# Side-chain requirements for a nanobody against a cyanobacterial NADH:quinone oxidoreductase

The surface that the binder covers on its target, an FMN-dependent NADH:quinone oxidoreductase from Cyanophyceae, comprises a β-strand with accessible backbone, the loops at either end of it and a neighbouring helical face. The binder is a 126-residue nanobody, and residues are numbered sequentially along each chain, without an antibody numbering scheme. Every structure and outcome described here is a computed prediction, and none has been measured in the laboratory.

Target sequence: MLSPDSKPRCLLHMDVSARVQGSYSRQLTQKFVSQWQQANPHHQIIYRDIGRFPIPHIDETWVAAYESEPEERTAEMQAAIALSDTLIDELFAADCYVMGIPMYNLTVPSTFKAYLDQVFRRDRTLQIVNGIPQGQLANKKLLVITTRKYNYRVGSGREDRDFLEPYLSAIFKVIGLTDISYIHADQLASALEREHSLAKATQMIHQLALNF

Starting design: QVQLVESGGGLVQPGGSLRLSCVASGFTFSPYSSYGMGWFRQAPGKEREGLSRIQLGGGDYTSYSDSVKGRFTISRDNAKNTVYLQMNSLKPEDTAVYYCARLRLALLDPSLADYWGQGTQVTVSS

Structure prediction before any mutation:
Amino acid sequence: MLSPDSKPRCLLHMDVSARVQGSYSRQLTQKFVSQWQQANPHHQIIYRDIGRFPIPHIDETWVAAYESEPEERTAEMQAAIALSDTLIDELFAADCYVMGIPMYNLTVPSTFKAYLDQVFRRDRTLQIVNGIPQGQLANKKLLVITTRKYNYRVGSGREDRDFLEPYLSAIFKVIGLTDISYIHADQLASALEREHSLAKATQMIHQLALNF
Amino acid sequence: QVQLVESGGGLVQPGGSLRLSCVASGFTFSPYSSYGMGWFRQAPGKEREGLSRIQLGGGDYTSYSDSVKGRFTISRDNAKNTVYLQMNSLKPEDTAVYYCARLRLALLDPSLADYWGQGTQVTVSS
């Protein structure tokens, strides 16, 4: 049990699953958050549910706002990019993140891709320093909890179809997120294998929440 | 122009209940907002104390201070642009002026409050 005098921290808790009831990724993120918060009652949560409230796709007005100096934006451009600034402010305000990401069609759900498009911003989450792109979230700790219906591990015959973790690792690195822990729960379409997979994920959650 | 108007205060006996309302105008409760709404209270001679907060966007996550956890419940009605604080098992030490506030990042921190209501008096006494 952590000392009551530990500095309070802020966690960004993101759920991505389109399913609210019966979502295993939501169940697992909730287990992590509950245990993490018990460690210090002064810990705070910013909750972002992009499954229930899908992130809008960027469009022509958004791109125009992105390419304009802030003081030159029209009211329409300001409105278009306001959500992007909101989501980025959450990323900077939190000390650490937990994201529950189910595999949809071999990779991330479309709302998560839209989230990425909103938060990948030059001069916010990225800066060019001496011609080299530098991610601006380098001091953040991230837990990614993934869920999959089937087995995509090496030896399964599906290993070449898993674009979830490789994409996540690559894209998070671009914005400087390199302190990443993964918990994968797979074979969730099989009632027998599901129970084992969820139990294993829960054990890993207990271990990580102690010092996250 | 943002305005927050509290109501529902009054005199109640120990063990009683009250429901406070905070009607917001000048902005709407959007599911994409980073704002939250919070309830605070201030007893005479004491500093303003954070009690509870609710997110307006990204979900409806709530949290409570230890002093009210289990007795108070925060909720909202987006159609009415209103936040509520249901206060049960009231004690004399709950006597204070109660304020609602709009909170940047939805965190229960008075330094993140950008608008405050005028307050409503709650008095718990036999």
């Amino acid at each position: 049990m952590l000392s009551p005098d530990s500095k309070p921290r802020c966690l960004l808790h993101m759920d991505v699953s389109a399913r609210v009831q019966g979502s295993y990724s939501r169940q697992l993120t909730q287990k992590f958050v509950s245990q993490w918060q018990q460690a210090n009652p002064h810990h705070q949560i910013i909750y972002r549910d992009i499954g229930r409230f899908p992130i809008p796709h960027i469009d022509e007005t958004w791109v125009a706002a992105y390419e304009s100096e802030p003081e030159e934006r029209t009211a329409e451009m300001q409105a278009a990019i306001a959500l992007s600034d909101t989501l980025i402010d959450e990323l900077f305000a939190a000390d650490c993140y937990v994201m529950g990401i189910p595999m949809y069609n071999l990779t991330v759900p479309s709302t998560f891709k839209a989230y990425l498009d909103q938060v990948f911003r030059r001069d916010r989450t990225l800066q060019i320093v001496n011609g080299i792109p530098q991610g601006q979230l380098a001091n953040k700790k991230l837990l990614v909890i993934t869920t999959r219906k089937y087995n995509y591990r090496v030896g399964s015959g599906r290993e070449d179809r898993d674009f979830l973790e490789p994409y996540l690792s690559a894209i998070f690195k671009v914005i400087g997120l390199t302190d990443i822990s993964y918990i994968h729960a797979d074979q969730l379409a099989s009632a027998l294998e599901r129970e084992h997979s969820l139990a294993k994920a829960t054990q890993m959650i207990h271990q990580l929440a102690l010092n996250f | 122009q943002v305005q927050l108007v509290e109501s529902g205060g009054g005199l109640v006996q120990p063990g009683g209940s009250l429901r406070l309302s905070c009607v917001a105008s000048g902005f709407t409760f959007s599911p994409y907002s980073s704002y939250g709404m919070g309830w605070f209270r201030q007893a005479p001679g004491k500093e303003r104390e954070g009690l509870s907060r609710i997110q307006l966007g990204g979900g409806d996550y709530t949290s409570y201070s230890d002093s009210v956890k289990g007795r108070f419940t925060i909720s909202r009605d987006n159609a009415k642009n209103t936040v509520y604080l249901q206060m049960n098992s009231l004690k004399p030490e709950d006597t204070a002026v109660y304020y609602c506030a709009r909170l940047r990042l939805a965190l229960l921190d008075p330094s993140l409050a950008d608008y405050w209501g005028q307050g409503t008096q709650v008095t718990v006494s036999s």

In the starting model, Pro31 and Tyr32 of the binder's CDR1 lie against target Phe53. CDR2 forms hydrogen bonds with the target backbone at Ile45, Tyr47 and Asp49, while the leucines of CDR3 cover target Cys10, Gln44, Asp89, Glu90 and Ala93. Each variant is made from, and compared with, the best design so far, called the parent.

(1) The edit S34W is predicted to be strongly destabilizing for binding. Ser34, in CDR1, only grazes target Arg48, Thr86 and Glu90, and with tryptophan there the binder cannot be placed reliably. The indole probably needs more room than this site offers.

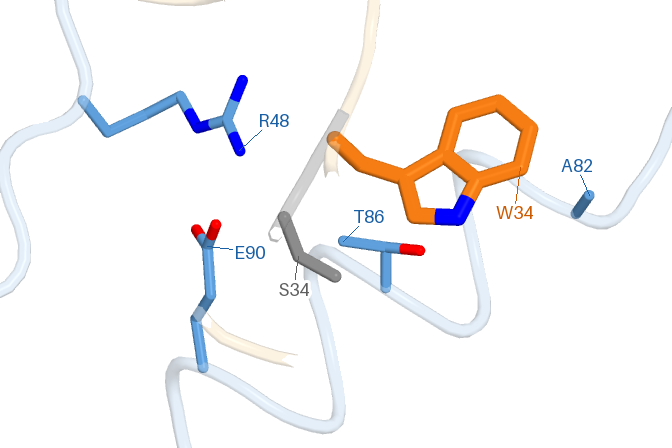
S34W beside target Arg48, Thr86 and Glu90, with the old side chain in gray, the new one in orange and target residues in blue. Throughout, dashed lines are the polar contacts of just the one model drawn; the text follows the consensus of the predictions, so the two can differ.

(2) Variant G59P+Y61R is modelled as sharply affinity-lowering. In the parent's CDR2, Gly59 brushes target Tyr47 and Phe53, while Tyr61 rests on target Ile45 and Tyr47 and hydrogen-bonds to Gln37. The variant has no dependable binding mode. Proline may strain the loop, or arginine may suit the nonpolar patch poorly, but the effects cannot be separated.

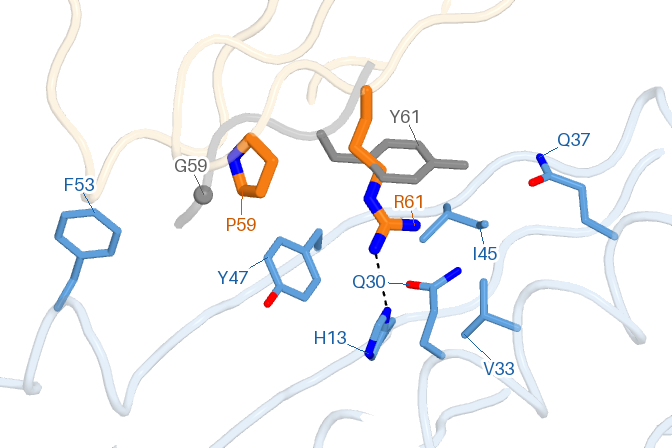
G59P+Y61R, with target residues including Gln37, Ile45, Tyr47 and Phe53.

(3) The Y61N variant is predicted to bind more strongly than the parent. Asparagine at this CDR2 position gives up the hydrogen bond to target Gln37 but stays against Ile45 and Tyr47, and binder Asp60 gains a salt bridge to target Arg52. The smaller side chain may let the loop settle more favorably. This variant becomes the parent.

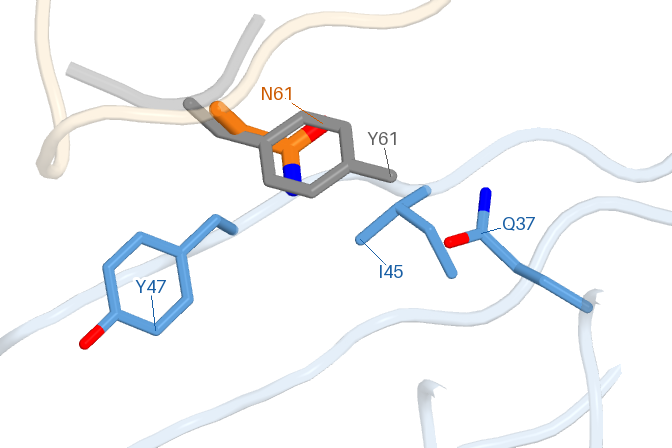
Y61N beside target Gln37, Ile45 and Tyr47.

(4) With G59L engineered into it, the binder is expected to be a much looser partner. Leucine reaches target Arg52, but binder Gly58 loses its backbone hydrogen bond to target Asp49, and binder Asp60 loses its salt bridge. Although Gly59 makes little contact itself, it may permit a CDR2 conformation that other residues disfavor.

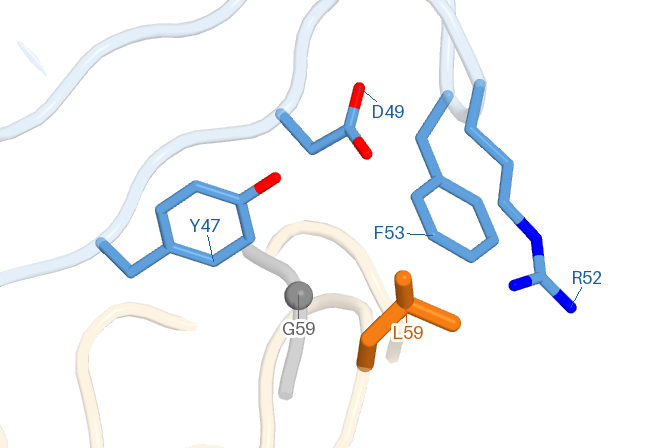
G59L beside target Tyr47, Asp49, Arg52 and Phe53.

(5) Introduced into the parent, G58T+L105I is a predicted improvement for binding. In CDR2, Thr58 exchanges the backbone bond to target Asp49 for contact with Phe53. In CDR3, Ile105 retains target Asp89, Glu90 and Ala93 and adds Ile46. Hydrogen bonds appear from the binder's Pro31 backbone to target Arg48 and from binder Arg53 to target Gln44, which framework Ser63 now also touches.

These gains seem to outweigh the loss of the Asp60 salt bridge and of the contacts of binder Tyr32 and Asn61 with target Pro56 and Tyr47, respectively. Neither edit can be credited alone, and both are carried forward with Y61N in the new parent.

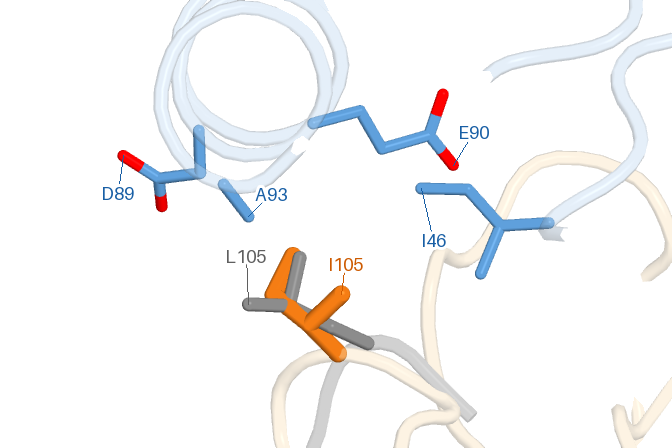
L105I beside target Ile46, Asp89, Glu90 and Ala93.

(6) For Y32V+Q55W, the computed verdict is severe destabilization of binding. The parent's Tyr32 lies on target Phe53 and Leu83 and hydrogen-bonds to Arg48 and the Pro54 backbone. Its Gln55, in CDR2, lies along target Ile46 and Tyr47 and bonds to the latter's backbone. No convincing complex emerges, and either the missing phenol ring or the added bulk could be responsible.

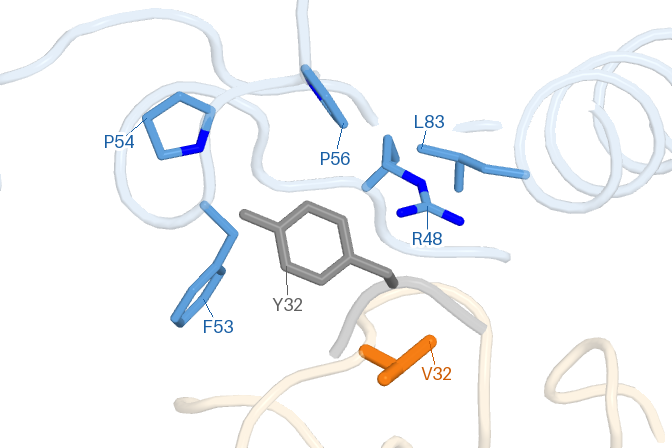
Y32V beside target Arg48, Phe53, Pro54 and Leu83.

(7) Variant P31N is predicted to lower affinity greatly. Pro31, in CDR1, sets its ring against target Phe53 and accepts a backbone hydrogen bond from Arg48, whereas the asparagine variant cannot be positioned with confidence. Proline plausibly supplies both a nonpolar surface and a restraint on the loop.

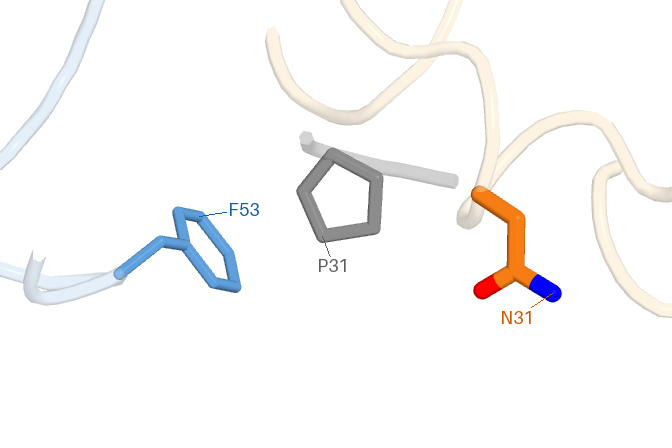
P31N beside target Phe53, with the variant laid onto the parent's pose.

(8) The Y32E+G36A variant is modelled as binding far less strongly than the parent. Binder Glu32 keeps only the contact with target Phe53, and position 36 has no steady contact before or after. Nearby in CDR1, Pro31 and Ser33 lose their backbone bonds to target Arg48, and Ser34 leaves target Glu90. A new bond from binder Asn61 to the target's Ile45 backbone apparently fails to compensate.

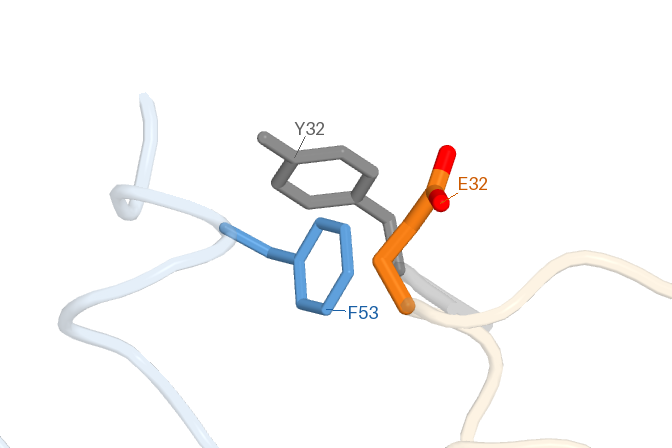
Y32E beside target Phe53, with the parent laid onto the variant's pose.

(9) If I105Y is introduced, the target is expected to find the binder a far looser partner. Tyrosine touches the same target residues as isoleucine, but binder Arg53 loses its hydrogen bonds to target Gln44 and Ile45, and binder Ser33 its bond to Arg48. The larger ring may prop the binder away from the strand.

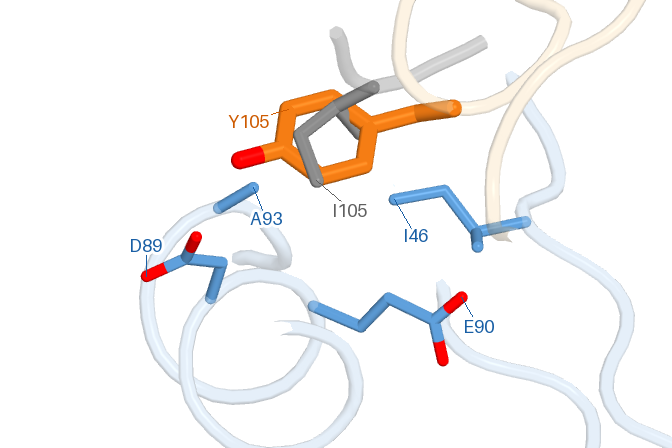
I105Y beside target Ile46, Asp89, Glu90 and Ala93.

(10) Y32M+A106M is a large predicted setback for binding. Methionine lacks the ring and hydroxyl that binder Tyr32 presents to target Phe53 and Pro54, and it adds bulk in CDR3, where Ala106 only skims target Gln44 and Ile46. The variant's placement is too uncertain to show which matters more.

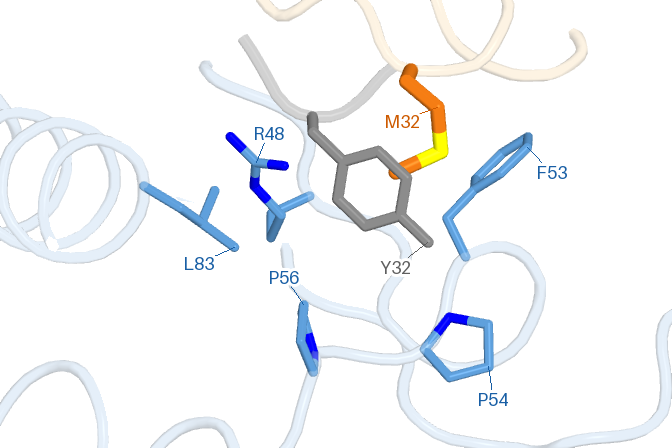
Y32M beside target Arg48, Phe53, Pro54 and Leu83.

(11) The edit S34G is computed to be destabilizing for binding. The parent's Ser34 rests against target Glu90, which glycine hardly reaches. Binder Ser33 also loses its bond to target Arg48, and binder Ile105 its contacts with Ile46 and Glu90. Together with S34W, this suggests a site that needs a side chain but has room only for a small one.

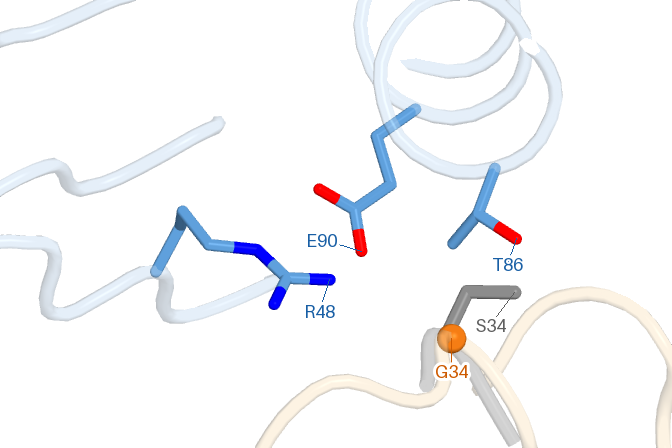
S34G beside target Arg48, Thr86 and Glu90.

(12) Variant R53I+L107V is modelled as strongly affinity-lowering. Isoleucine cannot reproduce the hydrogen bonds from binder Arg53 to target Gln44 and the Ile45 backbone. In CDR3, the shorter Val107 keeps target Ile46 but no longer reaches Cys10 or Gln44. Binder Pro31 and Ser33 also lose their bonds to target Arg48, so the disturbance from the pair extends into CDR1.

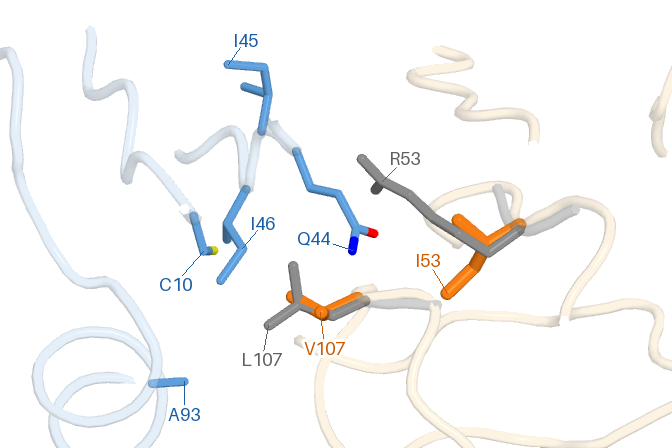
R53I+L107V beside target Cys10, Gln44, Ile45 and Ile46.

(13) With Y32E alone, the variant is predicted to bind far less strongly than the parent. Binder Glu32 retains target Phe53 and its own backbone bond to Arg48, but loses Leu83 and Pro54. Binder Pro31 and Ser33 release Arg48, while framework Asp66 gains contact with target His42. A carboxylate appears ill suited to this largely nonpolar site, and G36A is not needed to explain the loss in variant 8.

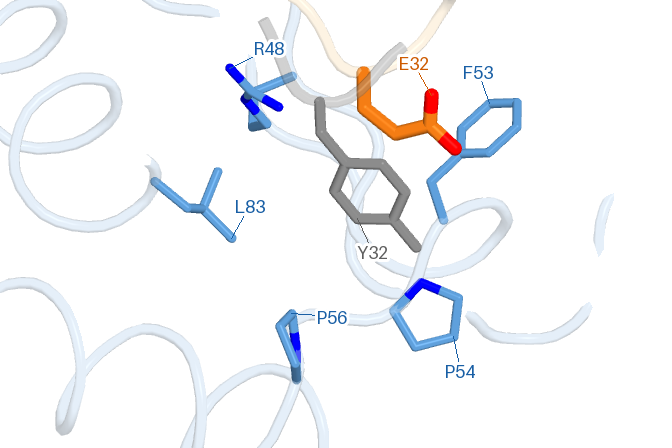
Y32E beside target Arg48, Phe53, Pro54 and Leu83.

(14) Engineering in A106Y is expected to make the binder a much looser partner. Ala106, in CDR3, makes only glancing contact with target Gln44 and Ile46, yet tyrosine here leaves no well-defined complex. As at binder position 34, light contact probably does not mean spare room.

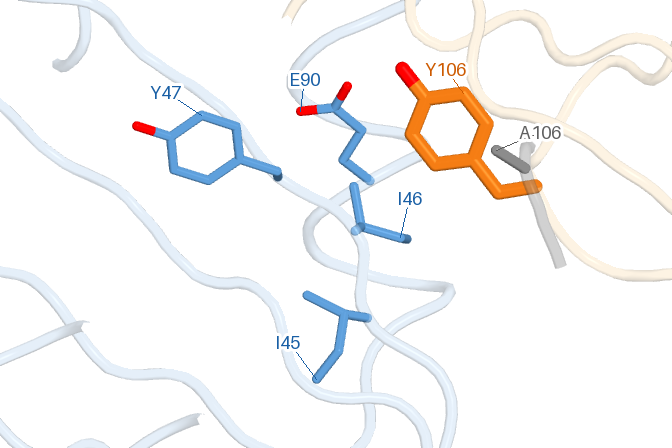
A106Y beside target Ile45, Ile46, Tyr47 and Glu90.

(15) Introduced into the parent, L107M is predicted to be a roughly neutral change for binding. Methionine keeps target Cys10 but loses Gln44 and Ile46, and binder Ser34 leaves target Glu90. The contacts do not explain why these losses cost so little, although a nonpolar chain that reaches Cys10 may suffice. The edit is not carried forward.

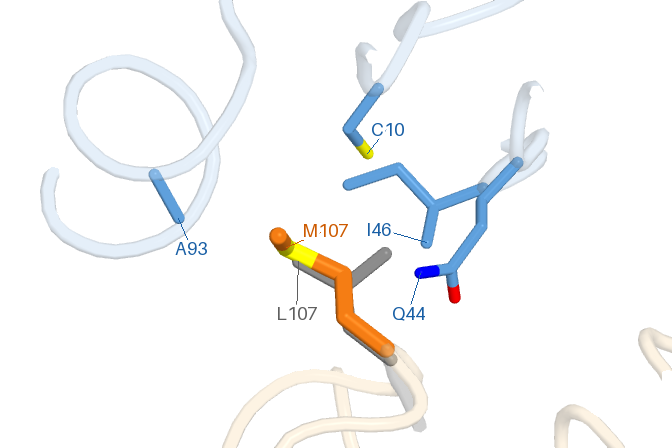
L107M beside target Cys10, Gln44, Ile46 and Ala93.

(16) For Y32N+S34G, the predicted verdict is strong destabilization of binding. Binder Asn32 retains only its backbone bond to target Arg48, Gly34 scarcely meets the target, and Ser33 loses its bond to Arg48. Framework Ser63 gains a hydrogen bond to target Gln44, and Asp66 a contact with target His42. The loss exceeds that of S34G alone, which suggests a further cost from removing the tyrosine.

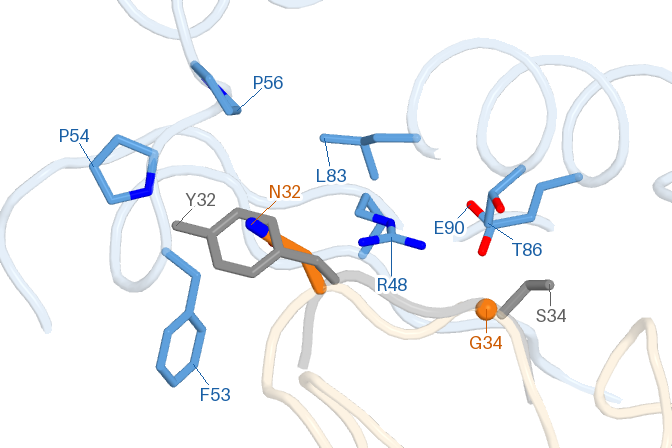
Y32N+S34G beside target Arg48, Phe53, Leu83 and Glu90.

(17) Variant S33A+L107N is computed to lower affinity sharply, and no reliable complex is obtained. Binder Ser33 engages target Arg48 through its backbone, which alanine could in principle preserve. Asparagine at binder position 107 puts a polar amide where leucine met target Cys10 and Ile46. That edit is the likelier cause on chemical grounds, but neither is tested alone.

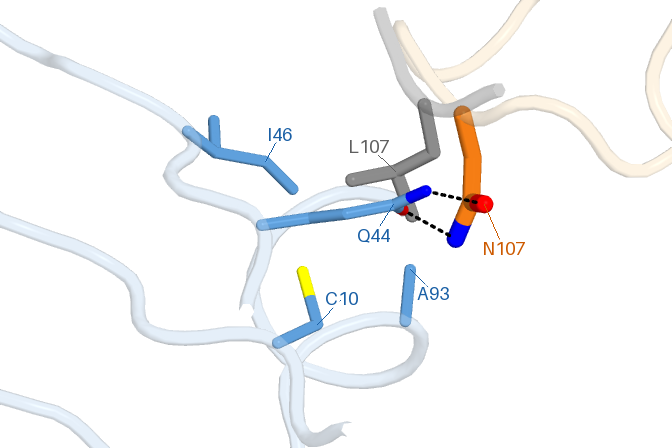
L107N beside target Cys10, Gln44, Ile46 and Ala93.

(18) The R53S+L108P variant is predicted to bind far less strongly than the parent. Binder Arg53 and the backbone of Leu108 both hydrogen-bond to target Gln44, and Arg53 also reaches the Ile45 backbone. Serine is probably too short to do the same, while proline removes a backbone NH and may bend CDR3. Either could explain why the variant finds no secure position.

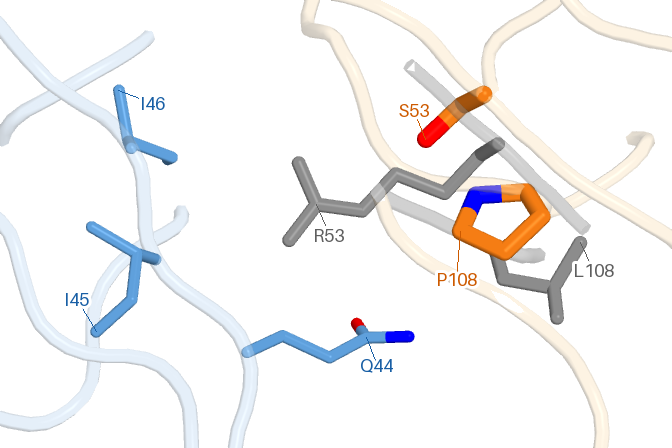
R53S+L108P beside target Gln44, Ile45 and Ile46.

The best design overall is variant 5, which carries G58T+Y61N+L105I. Its interface is modelled with confidence, and it is predicted to bind far better than the starting design.

Final design: QVQLVESGGGLVQPGGSLRLSCVASGFTFSPYSSYGMGWFRQAPGKEREGLSRIQLGTGDNTSYSDSVKGRFTISRDNAKNTVYLQMNSLKPEDTAVYYCARLRIALLDPSLADYWGQGTQVTVSS

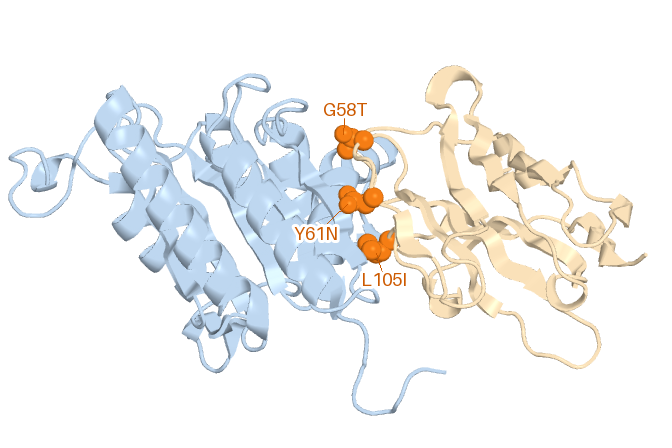
The final complex, with the target in pale blue, the binder in pale orange and the side chains of G58T+Y61N+L105I as orange spheres.

The predictions favor a binder that hydrogen-bonds along the target strand from Gln44 to Arg48 and places well-fitting nonpolar groups beside it. In CDR1 they favor Pro31 and Tyr32 against target Phe53, a backbone free to engage target Arg48, and a small serine at position 34. In CDR2 they favor the long polar side chains of Arg53 and Gln55, which reach the strand's backbone, along with Thr58, although these positions are only ever edited in pairs. Glycine is preferred at binder position 59, and asparagine over tyrosine at 61. In CDR3 they favor an aliphatic residue at 105 against the helix, leucine or methionine at 107 to reach target Cys10, and a backbone at 108 that can bond to target Gln44.

The predictions disfavor large aromatic residues at binder positions 34, 105 and 106, a glutamate or other nonaromatic replacement for Tyr32, and the loss of Pro31 or Gly59. They also suggest judging each edit across the whole interface, since a side chain can keep all its own contacts while costing other loops their hydrogen bonds to the strand.